Target, a MoaD/ThiS family protein from a candidate division NC10 bacterium: MQDTKLGVREPIAVKVVMLGKSTQELVRDPGTTLADILAEQGVSGQMEARVNGETAHPSRRLADRDVVLLVPKIRGGTR

Starting binder, a nanobody: EVKLVESGGGLVQPGGSLRLSCAASGSISSLLVVGWYRQTPGKQRDLVADITDYGITGYGDSVKGRFTISRDNTKNTVYLQMNSLKPEDTAVYYCYGISYSGEEYWGQGTQVTVSS

This is the structural model for those sequences.
């Protein structure tokens, strides 16, 4: 008697935090990229994105339990 | 594993101030985002304010200019300073955190009541 899981593909669960706005959990196929998330959230050049706290290229493939943090770009906020 | 404990709620008159505290049992630096939600009976929880581990803050539209979120790493605590309180701010306030691995942590809630 064998209980072997072969070929099971699990979706990934990604937290999307839009700072000051919302927090969502999105379930997506493996291979989903940061760019895919940015596009479906309607994110333009007005937001910066980080994955797990680090700046990331839009082509970065997301992993299960990744946290995508979207923060507004702050124009001239430094004194 | 992190546990969040709120304090500082209470009854206050309109125009008054309160400061909420959220103490973390683990290191607060393990949380990428910490913040506050509030909920009135029969309604969804609304984001009030949040802060990243590197100090960027966000605020809901109804509280901008009146509320300030901050963190104190030496006390392992996040604060919500609430000024110019209005009856519409009456709610249960929940501390909330998200770790770098996407784990969510919620406090038990603290009641804030703004009534003349």
């Amino acid at each position: 008697m064998q209980d072997t899981k072969l070929g099971v593909r699990e979706p990934i669960a990604v937290k999307v935090v839009m700072l000051g706005k919302s927090t969502q959990e999105l379930v997506r196929d493996p291979g989903t990229t940061l760019a895919d998330i940015l596009a479906e959230q309607g994110v333009s050049g007005q937001m910066e994105a980080r994955v797990n706290g680090e700046t990331a290229h839009p082509s970065r493939r997301l992993a299960d339990r990744d946290v995508v943090l979207l923060v507004p770009k702050i124009r001239g906020g430094t004194r | 594993e992190v546990k969040l404990v709120e304090s500082g709620g209470g009854l206050v008159q309109p125009g008054g101030s309160l400061r909420l505290s959220c103490a973390a049992s683990g290191s607060i630096s393990s949380l990428l985002v910490v913040g506050w939600y509030r909920q009135t009976p029969g309604k969804q929880r609304d984001l009030v304010a949040d802060i990243t581990d590197y100090g960027i803050t966000g605020y809901g539209d109804s509280v901008k200019g009146r509320f300030t979120i901050s963190r104190d790493n030496t006390k392992n605590t996040v604060y919500l300073q609430m000024n110019s309180l209005k009856p519409e701010d009456t709610a249960v306030y929940y501390c909330y955190g998200i770790s770098y691995s996407g784990e969510e942590y919620w406090g038990q809630g603290t009641q804030v009541t703004v009534s003349s």

The site is a stretch of target strands and loops. It offers hydrophobic side chains (Val17, Leu19, Val67, Leu69, Val71), a turn at Gly20, and several positive charges (Lys15, Lys21, Arg50, Arg65). Residues are numbered sequentially along each chain, not by an antibody scheme. All structures and binding effects here are computed, and none has been tested by experiment.

## Candidate 1: Ser101Ala

Compared with the starting design, Ser101Ala is predicted to bind equally well. In CDR3, serine and alanine both just graze target Arg65 and Val67, so the hydroxyl seems to contribute little. The starting design remains the working design.

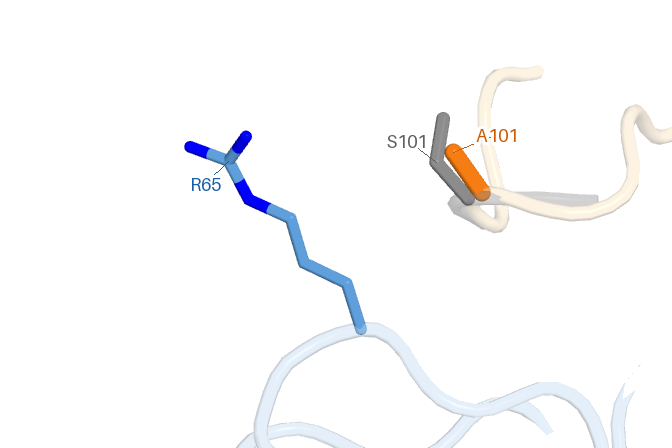
Ser101Ala near target Arg65, with the old side chain gray, the new one orange and target residues blue. Dashes in these pictures mark polar contacts in a single prediction; the description keeps to bonds found in a majority of the models.

## Candidate 2: Asp50Ala + Ser101Thr

Asp50Ala + Ser101Thr is a much weaker predicted binder. In CDR2, Ala50 still rests against target Leu19 but cannot make the aspartate's hydrogen bond to the target Gly20 backbone. Thr101 only brushes target Arg65. The lost bond is a plausible cause, though the pair does not isolate it. Neither change is kept.

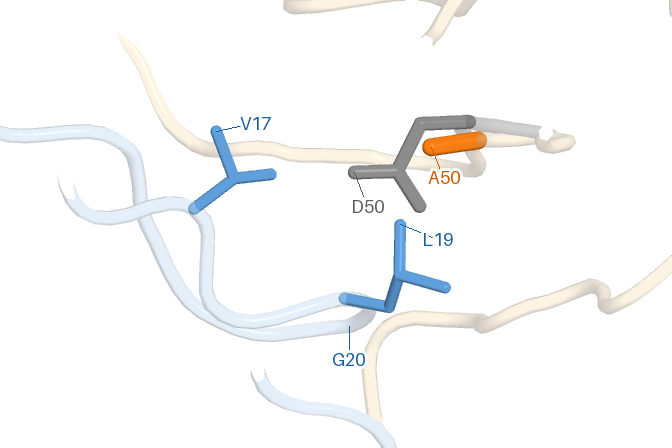
Asp50Ala beside target Val17, Leu19 and Gly20.

## Candidate 3: Tyr59Trp

With Tyr59Trp, the modeled grip is looser. Either ring in CDR2 hardly reaches target Gly20, and binder Asp61 even gains a salt bridge to target Lys21. The contacts do not explain the decline, and Tyr59 stays.

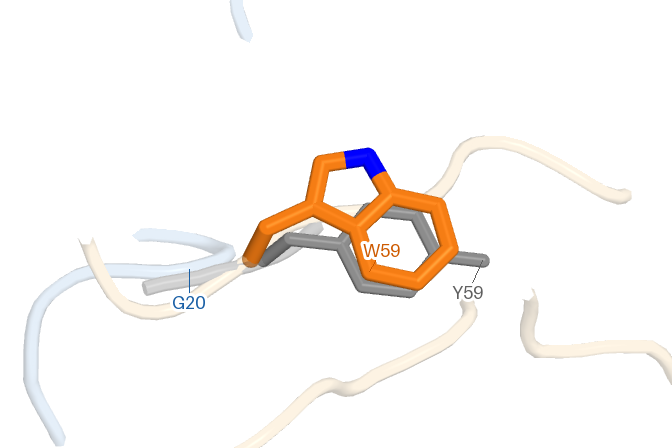
Tyr59Trp near target Gly20.

## Candidate 4: Tyr54Glu

Tyr54Glu appears beneficial to predicted binding. The CDR2 tyrosine hydrogen-bonds to target Arg50 and lies against it and Leu69. Glutamate gives up Leu69 but forms a salt bridge with Arg50, as does neighboring binder Asp53. Charge pairing probably outweighs the lost packing, which includes binder Tyr100's contact with target Asn52. This becomes the working design.

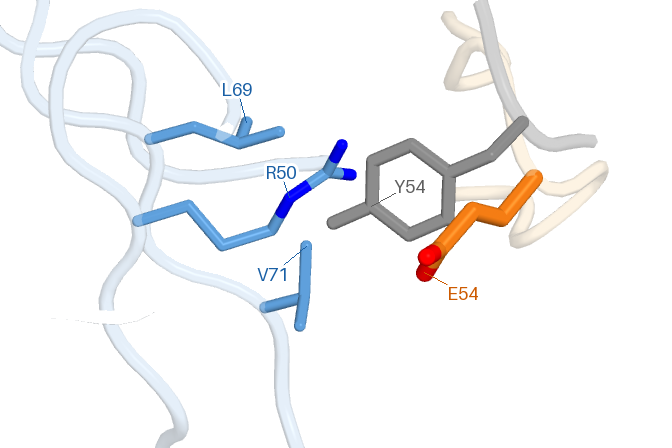
Tyr54Glu with target Arg50, Leu69 and Val71.

## Candidate 5: Ser101Asn

The binder is altered by Ser101Asn, and its computed grip stays as it was. Asparagine skims target Arg65 and Val67 just as serine does. Binder Ile98 picks up contact with target Lys15, without evident benefit. Ser101 stays.

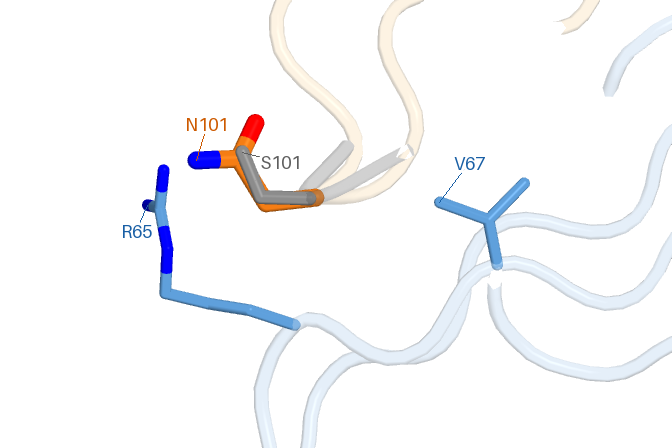
Ser101Asn near target Arg65 and Val67.

## Candidate 6: Thr52Tyr

The next change is Thr52Tyr, and the predicted outcome is a steep decline. The CDR2 threonine nestles against target Leu19 and Leu69, whereas the tyrosine variant cannot be placed reliably on the target. The ring is probably too large for this spot, and Thr52 stays.

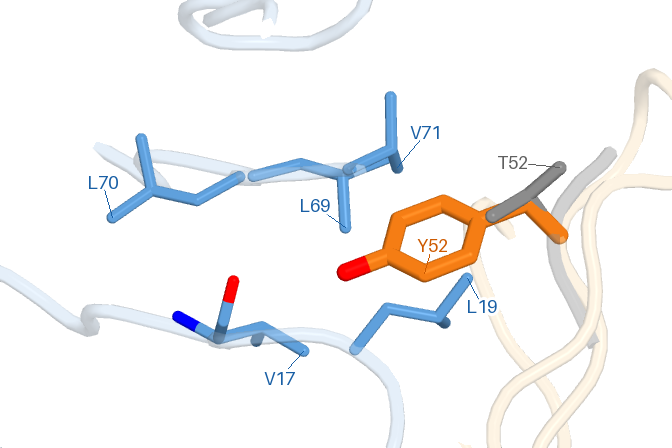
Thr52Tyr, laid onto the earlier design's pose, with target Val17, Leu19, Leu69 and Val71.

## Candidate 7: Ile56Asp + Ile98Leu

Compared with the working design, Ile56Asp + Ile98Leu is predicted to bind better. In CDR2, Asp56 keeps contact with target Val71 but lets go of Leu19. In CDR3, Leu98 lies against target Lys15, where isoleucine met Val67. Binder Val33 loses its packing against target Leu69. An added acid may suit this positively charged site, but neither change can be credited alone. Both join the working design.

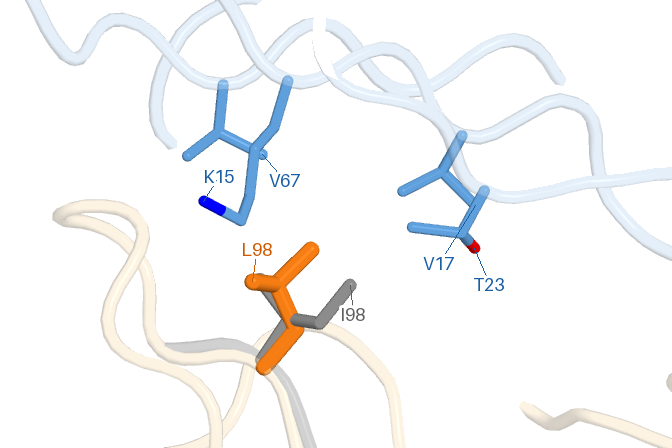
Ile98Leu among target Lys15, Val17, Thr23 and Val67.

## Candidate 8: Asp56Ile + Gly102Arg

Asp56Ile + Gly102Arg is a weaker binder in the model. Ile56 regains target Leu19. In CDR3, where glycine hardly meets the target, Arg102 lies along Lys15, Arg65 and Val67, hydrogen-bonds to the Ala13 backbone and forms a salt bridge with Glu25. It also brings positive charge close to target Lys15, which loses its packing with binder Glu104. Repulsion, the removal of Asp56, or both may outweigh the new contacts. The pair is dropped.

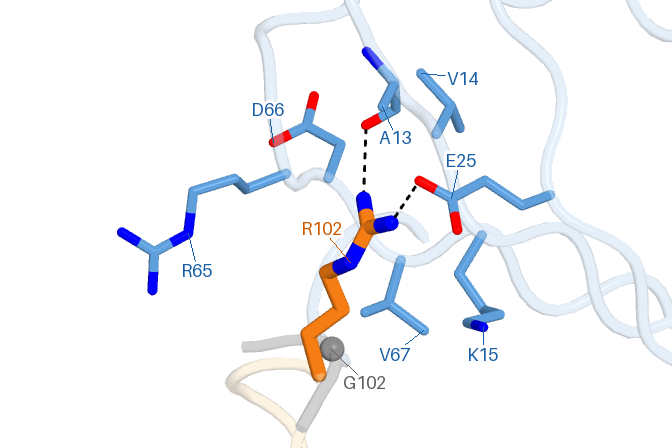
Gly102Arg with target Ala13, Lys15, Glu25, Arg65 and Val67.

## Candidate 9: Glu104Asp

With Glu104Asp, the predicted grip is no tighter or looser. The CDR3 glutamate leans on target Lys15. The shorter aspartate forms a salt bridge with it, and the binder's Gly102 backbone adds a hydrogen bond to the same lysine. Either acid seems to serve, and Glu104 stays.

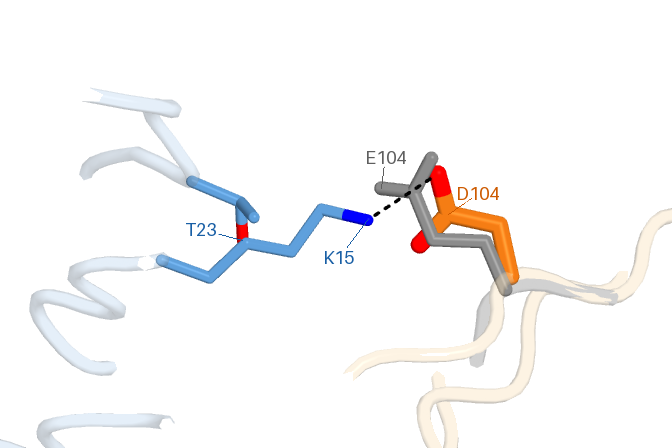
Glu104Asp near target Lys15 and Thr23.

## Candidate 10: Gly58Thr

Gly58Thr appears strongly detrimental to computed binding. The CDR2 glycine sits lightly against target Leu19 and Gly20. Threonine finds no stable contact, and the binder shifts. Its Leu98 gains target Val17, but its Leu47 and Glu104 lose their packing against target Lys21 and Lys15. There may be no room for a side chain here, so Gly58 stays.

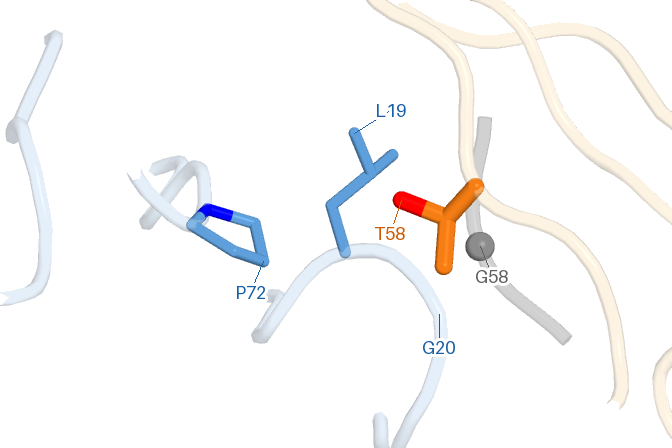
Gly58Thr with target Leu19, Gly20 and Pro72.

## Candidate 11: Thr57Asn + Ser101Gln

The binder is altered by Thr57Asn + Ser101Gln, leaving its modeled grip unchanged. Before and after, position 57 in CDR2 only brushes target Leu19, and position 101 only brushes target Arg65 and Val67. Both side chains seem peripheral, and neither change is kept.

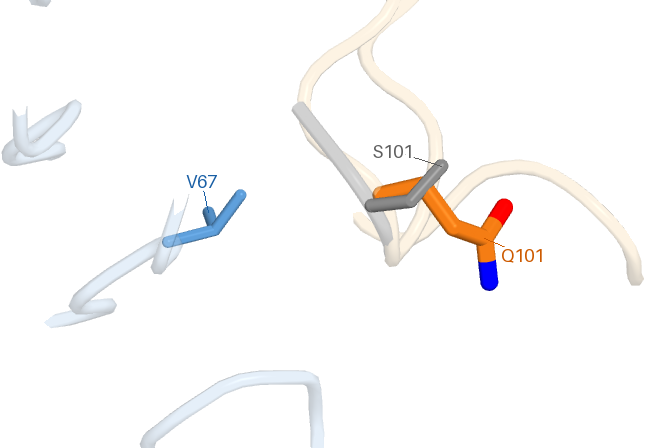
Ser101Gln near target Val67.

## Candidate 12: Asp50Tyr

The change is now Asp50Tyr, and the result is a sharp fall in predicted binding. Tyrosine reaches target Leu19, Val71 and Pro72, and its hydrogen bond goes to the Pro72 backbone instead of Gly20. The binder moves: its Leu32 and Val33 gain contacts, but its Thr52 leaves target Leu19 and Leu69, and its Leu47 leaves target Lys21. Alanine also lacked the Gly20 bond, which suggests that this bond anchors the interface. Asp50 stays.

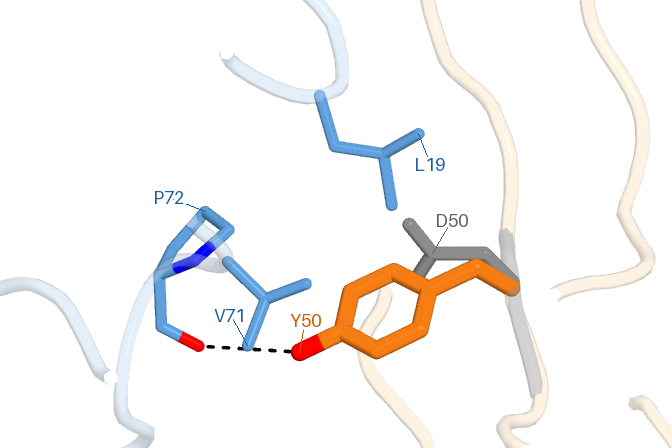
Asp50Tyr, with the old binder laid onto the new pose, beside target Leu19, Val71 and Pro72.

## Candidate 13: Leu32Val + Asp56Tyr

Compared with the working design, Leu32Val + Asp56Tyr is predicted to bind worse. In CDR1, leucine presses against target Leu69, which the shorter valine scarcely reaches. Tyr56 covers target Val71 and Ile74, and binder Val33 and Tyr100 gain contacts, but binder Asp53 loses its salt bridge to target Arg50. Poorer packing at 32 or weaker charge pairing could be responsible. Both changes are dropped.

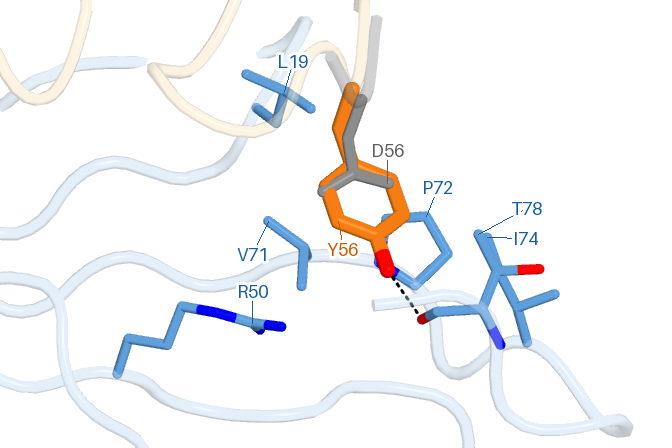
Asp56Tyr with target Leu19, Arg50, Val71 and Ile74.

## Candidate 14: Val33Ile

Val33Ile is a far weaker predicted binder. The CDR1 valine lightly meets target Val17 and Leu69. Isoleucine makes firmer contact with Leu69, but the binder shifts position. One extra carbon may be enough to wedge the surfaces out of alignment. Val33 stays.

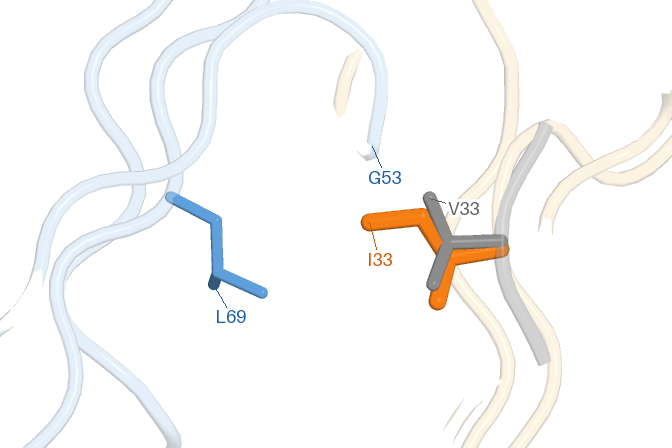
Val33Ile, with the old binder laid onto the new pose, near target Gly53 and Leu69.

## Candidate 15: Asp50Tyr + Gly58Glu

With Asp50Tyr + Gly58Glu, the computed grip is much looser. Tyr50 lies against target Leu19 and Val71 without the Gly20 hydrogen bond, and Glu58 reaches target Ile74. The binder again moves, pulling its Thr52 and Leu47 from their partners, while its Val33 and Tyr96 meet target Leu19. Asp50Tyr is very damaging alone, so all we learn of Glu58 is that it offers no rescue. Neither is kept.

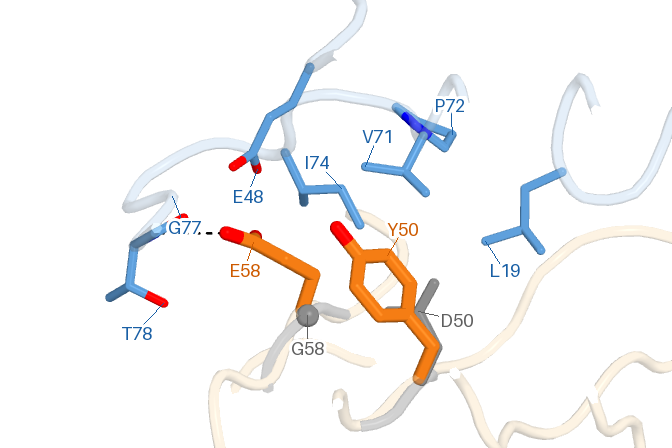
Asp50Tyr + Gly58Glu, with the old binder laid onto the new pose, near target Leu19, Val71 and Ile74.

## Candidate 16: Gly102Asn

Gly102Asn appears favorable for predicted binding. Where glycine only skims target Lys15 and Val67, asparagine fits against both and against Arg65. It hydrogen-bonds to the backbone of Arg65, and the binder's own backbone at 101 and 102 also bonds to that residue. Asparagine probably helps by filling this space without the positive charge that arginine brought. It joins the working design.

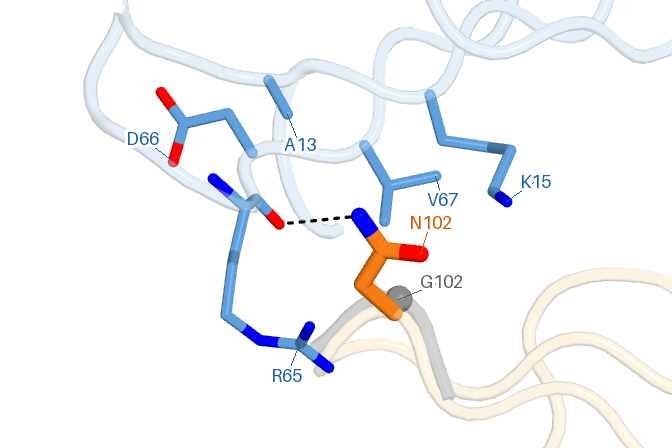
Gly102Asn with target Lys15, Arg65, Asp66 and Val67.

## Candidate 17: Leu98Trp

The binder is altered by Leu98Trp, which greatly loosens its modeled grip. Leucine now touches both target Lys15 and Val67. Tryptophan keeps Lys15 but trades Val67 for Val17 and Thr23, and binder Glu104 loses its packing against Lys15. The bulky ring likely crowds this part of CDR3. Leu98 stays.

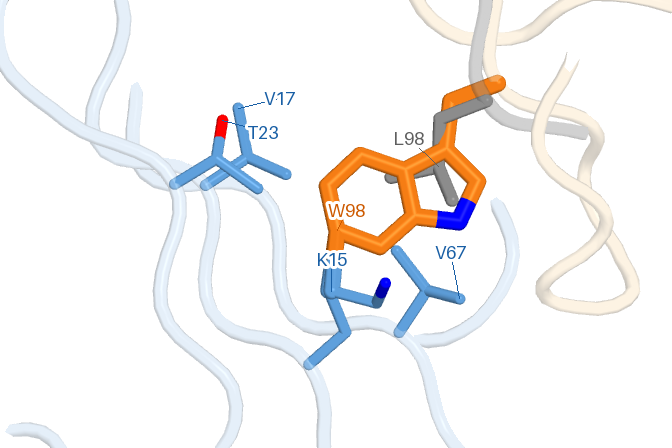
Leu98Trp among target Lys15, Val17, Thr23 and Val67.

## Candidate 18: Thr57Met

The next change is Thr57Met, with no difference in predicted binding. Methionine, like threonine, makes only glancing contact with target Leu19, so its longer hydrophobic chain seems to find nothing to fill. Thr57 stays.

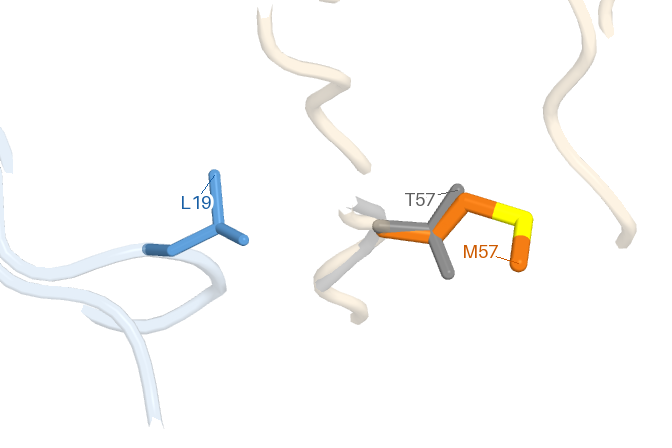
Thr57Met near target Leu19.

## Candidate 19: Gly58Thr

Tried on the working design that includes Asn102, Gly58Thr is predicted to bind far worse. Glycine's close approach to target Leu19 and Gly20 gives way to a complex that cannot be modeled with confidence. This again suggests a lack of space, and Gly58 stays.

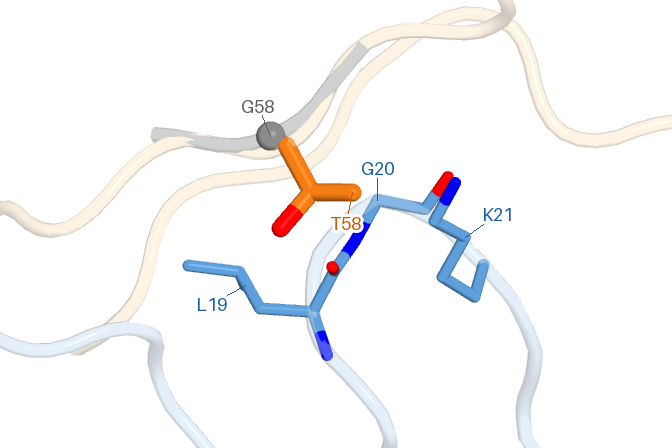
Gly58Thr, laid onto the earlier design's pose, near target Leu19, Gly20 and Lys21.

## The resulting design

The best design is candidate 16, which carries Tyr54Glu + Ile56Asp + Ile98Leu + Gly102Asn. Its interface is modeled with confidence, and it is predicted to bind far better than the start.

Final binder: EVKLVESGGGLVQPGGSLRLSCAASGSISSLLVVGWYRQTPGKQRDLVADITDEGDTGYGDSVKGRFTISRDNTKNTVYLQMNSLKPEDTAVYYCYGLSYSNEEYWGQGTQVTVSS

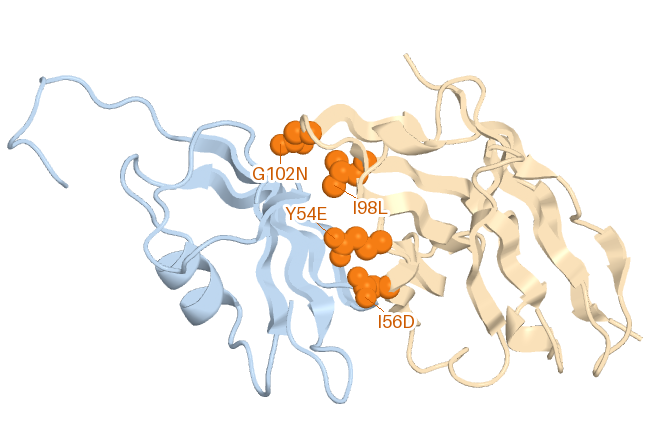
The whole final complex, with the target pale blue, the binder pale orange and the side chains that differ from the start as orange spheres.

## What this target wants

At the center, the predictions favor a close fit made of modest side chains. Binder Asp50 hydrogen-bonds to the target Gly20 backbone, Thr52 meets target Leu19 and Leu69, and Leu32 covers target Val67 and Leu69. Binder Val33 and Gly58 appear to need their small size. Framework Leu47, never varied, lies against target Gly20 and Lys21.

Around that center, they favor acids and neutral hydrogen bonding near the target's positive charges: binder Asp53 and Glu54 for Arg50, either acid at 104 for Lys15, and Asn102 for Arg65. Binder Asp56 and Leu98 are favored as a pair, while positions 57 and 101 tolerate several side chains without gain.

The predictions disfavor replacing binder Asp50, adding bulk at 33, 52, 58, 59 or 98, and possibly placing positive charge beside target Lys15. Extra contacts are a poor guide when they come with a displaced binder or the loss of existing interactions.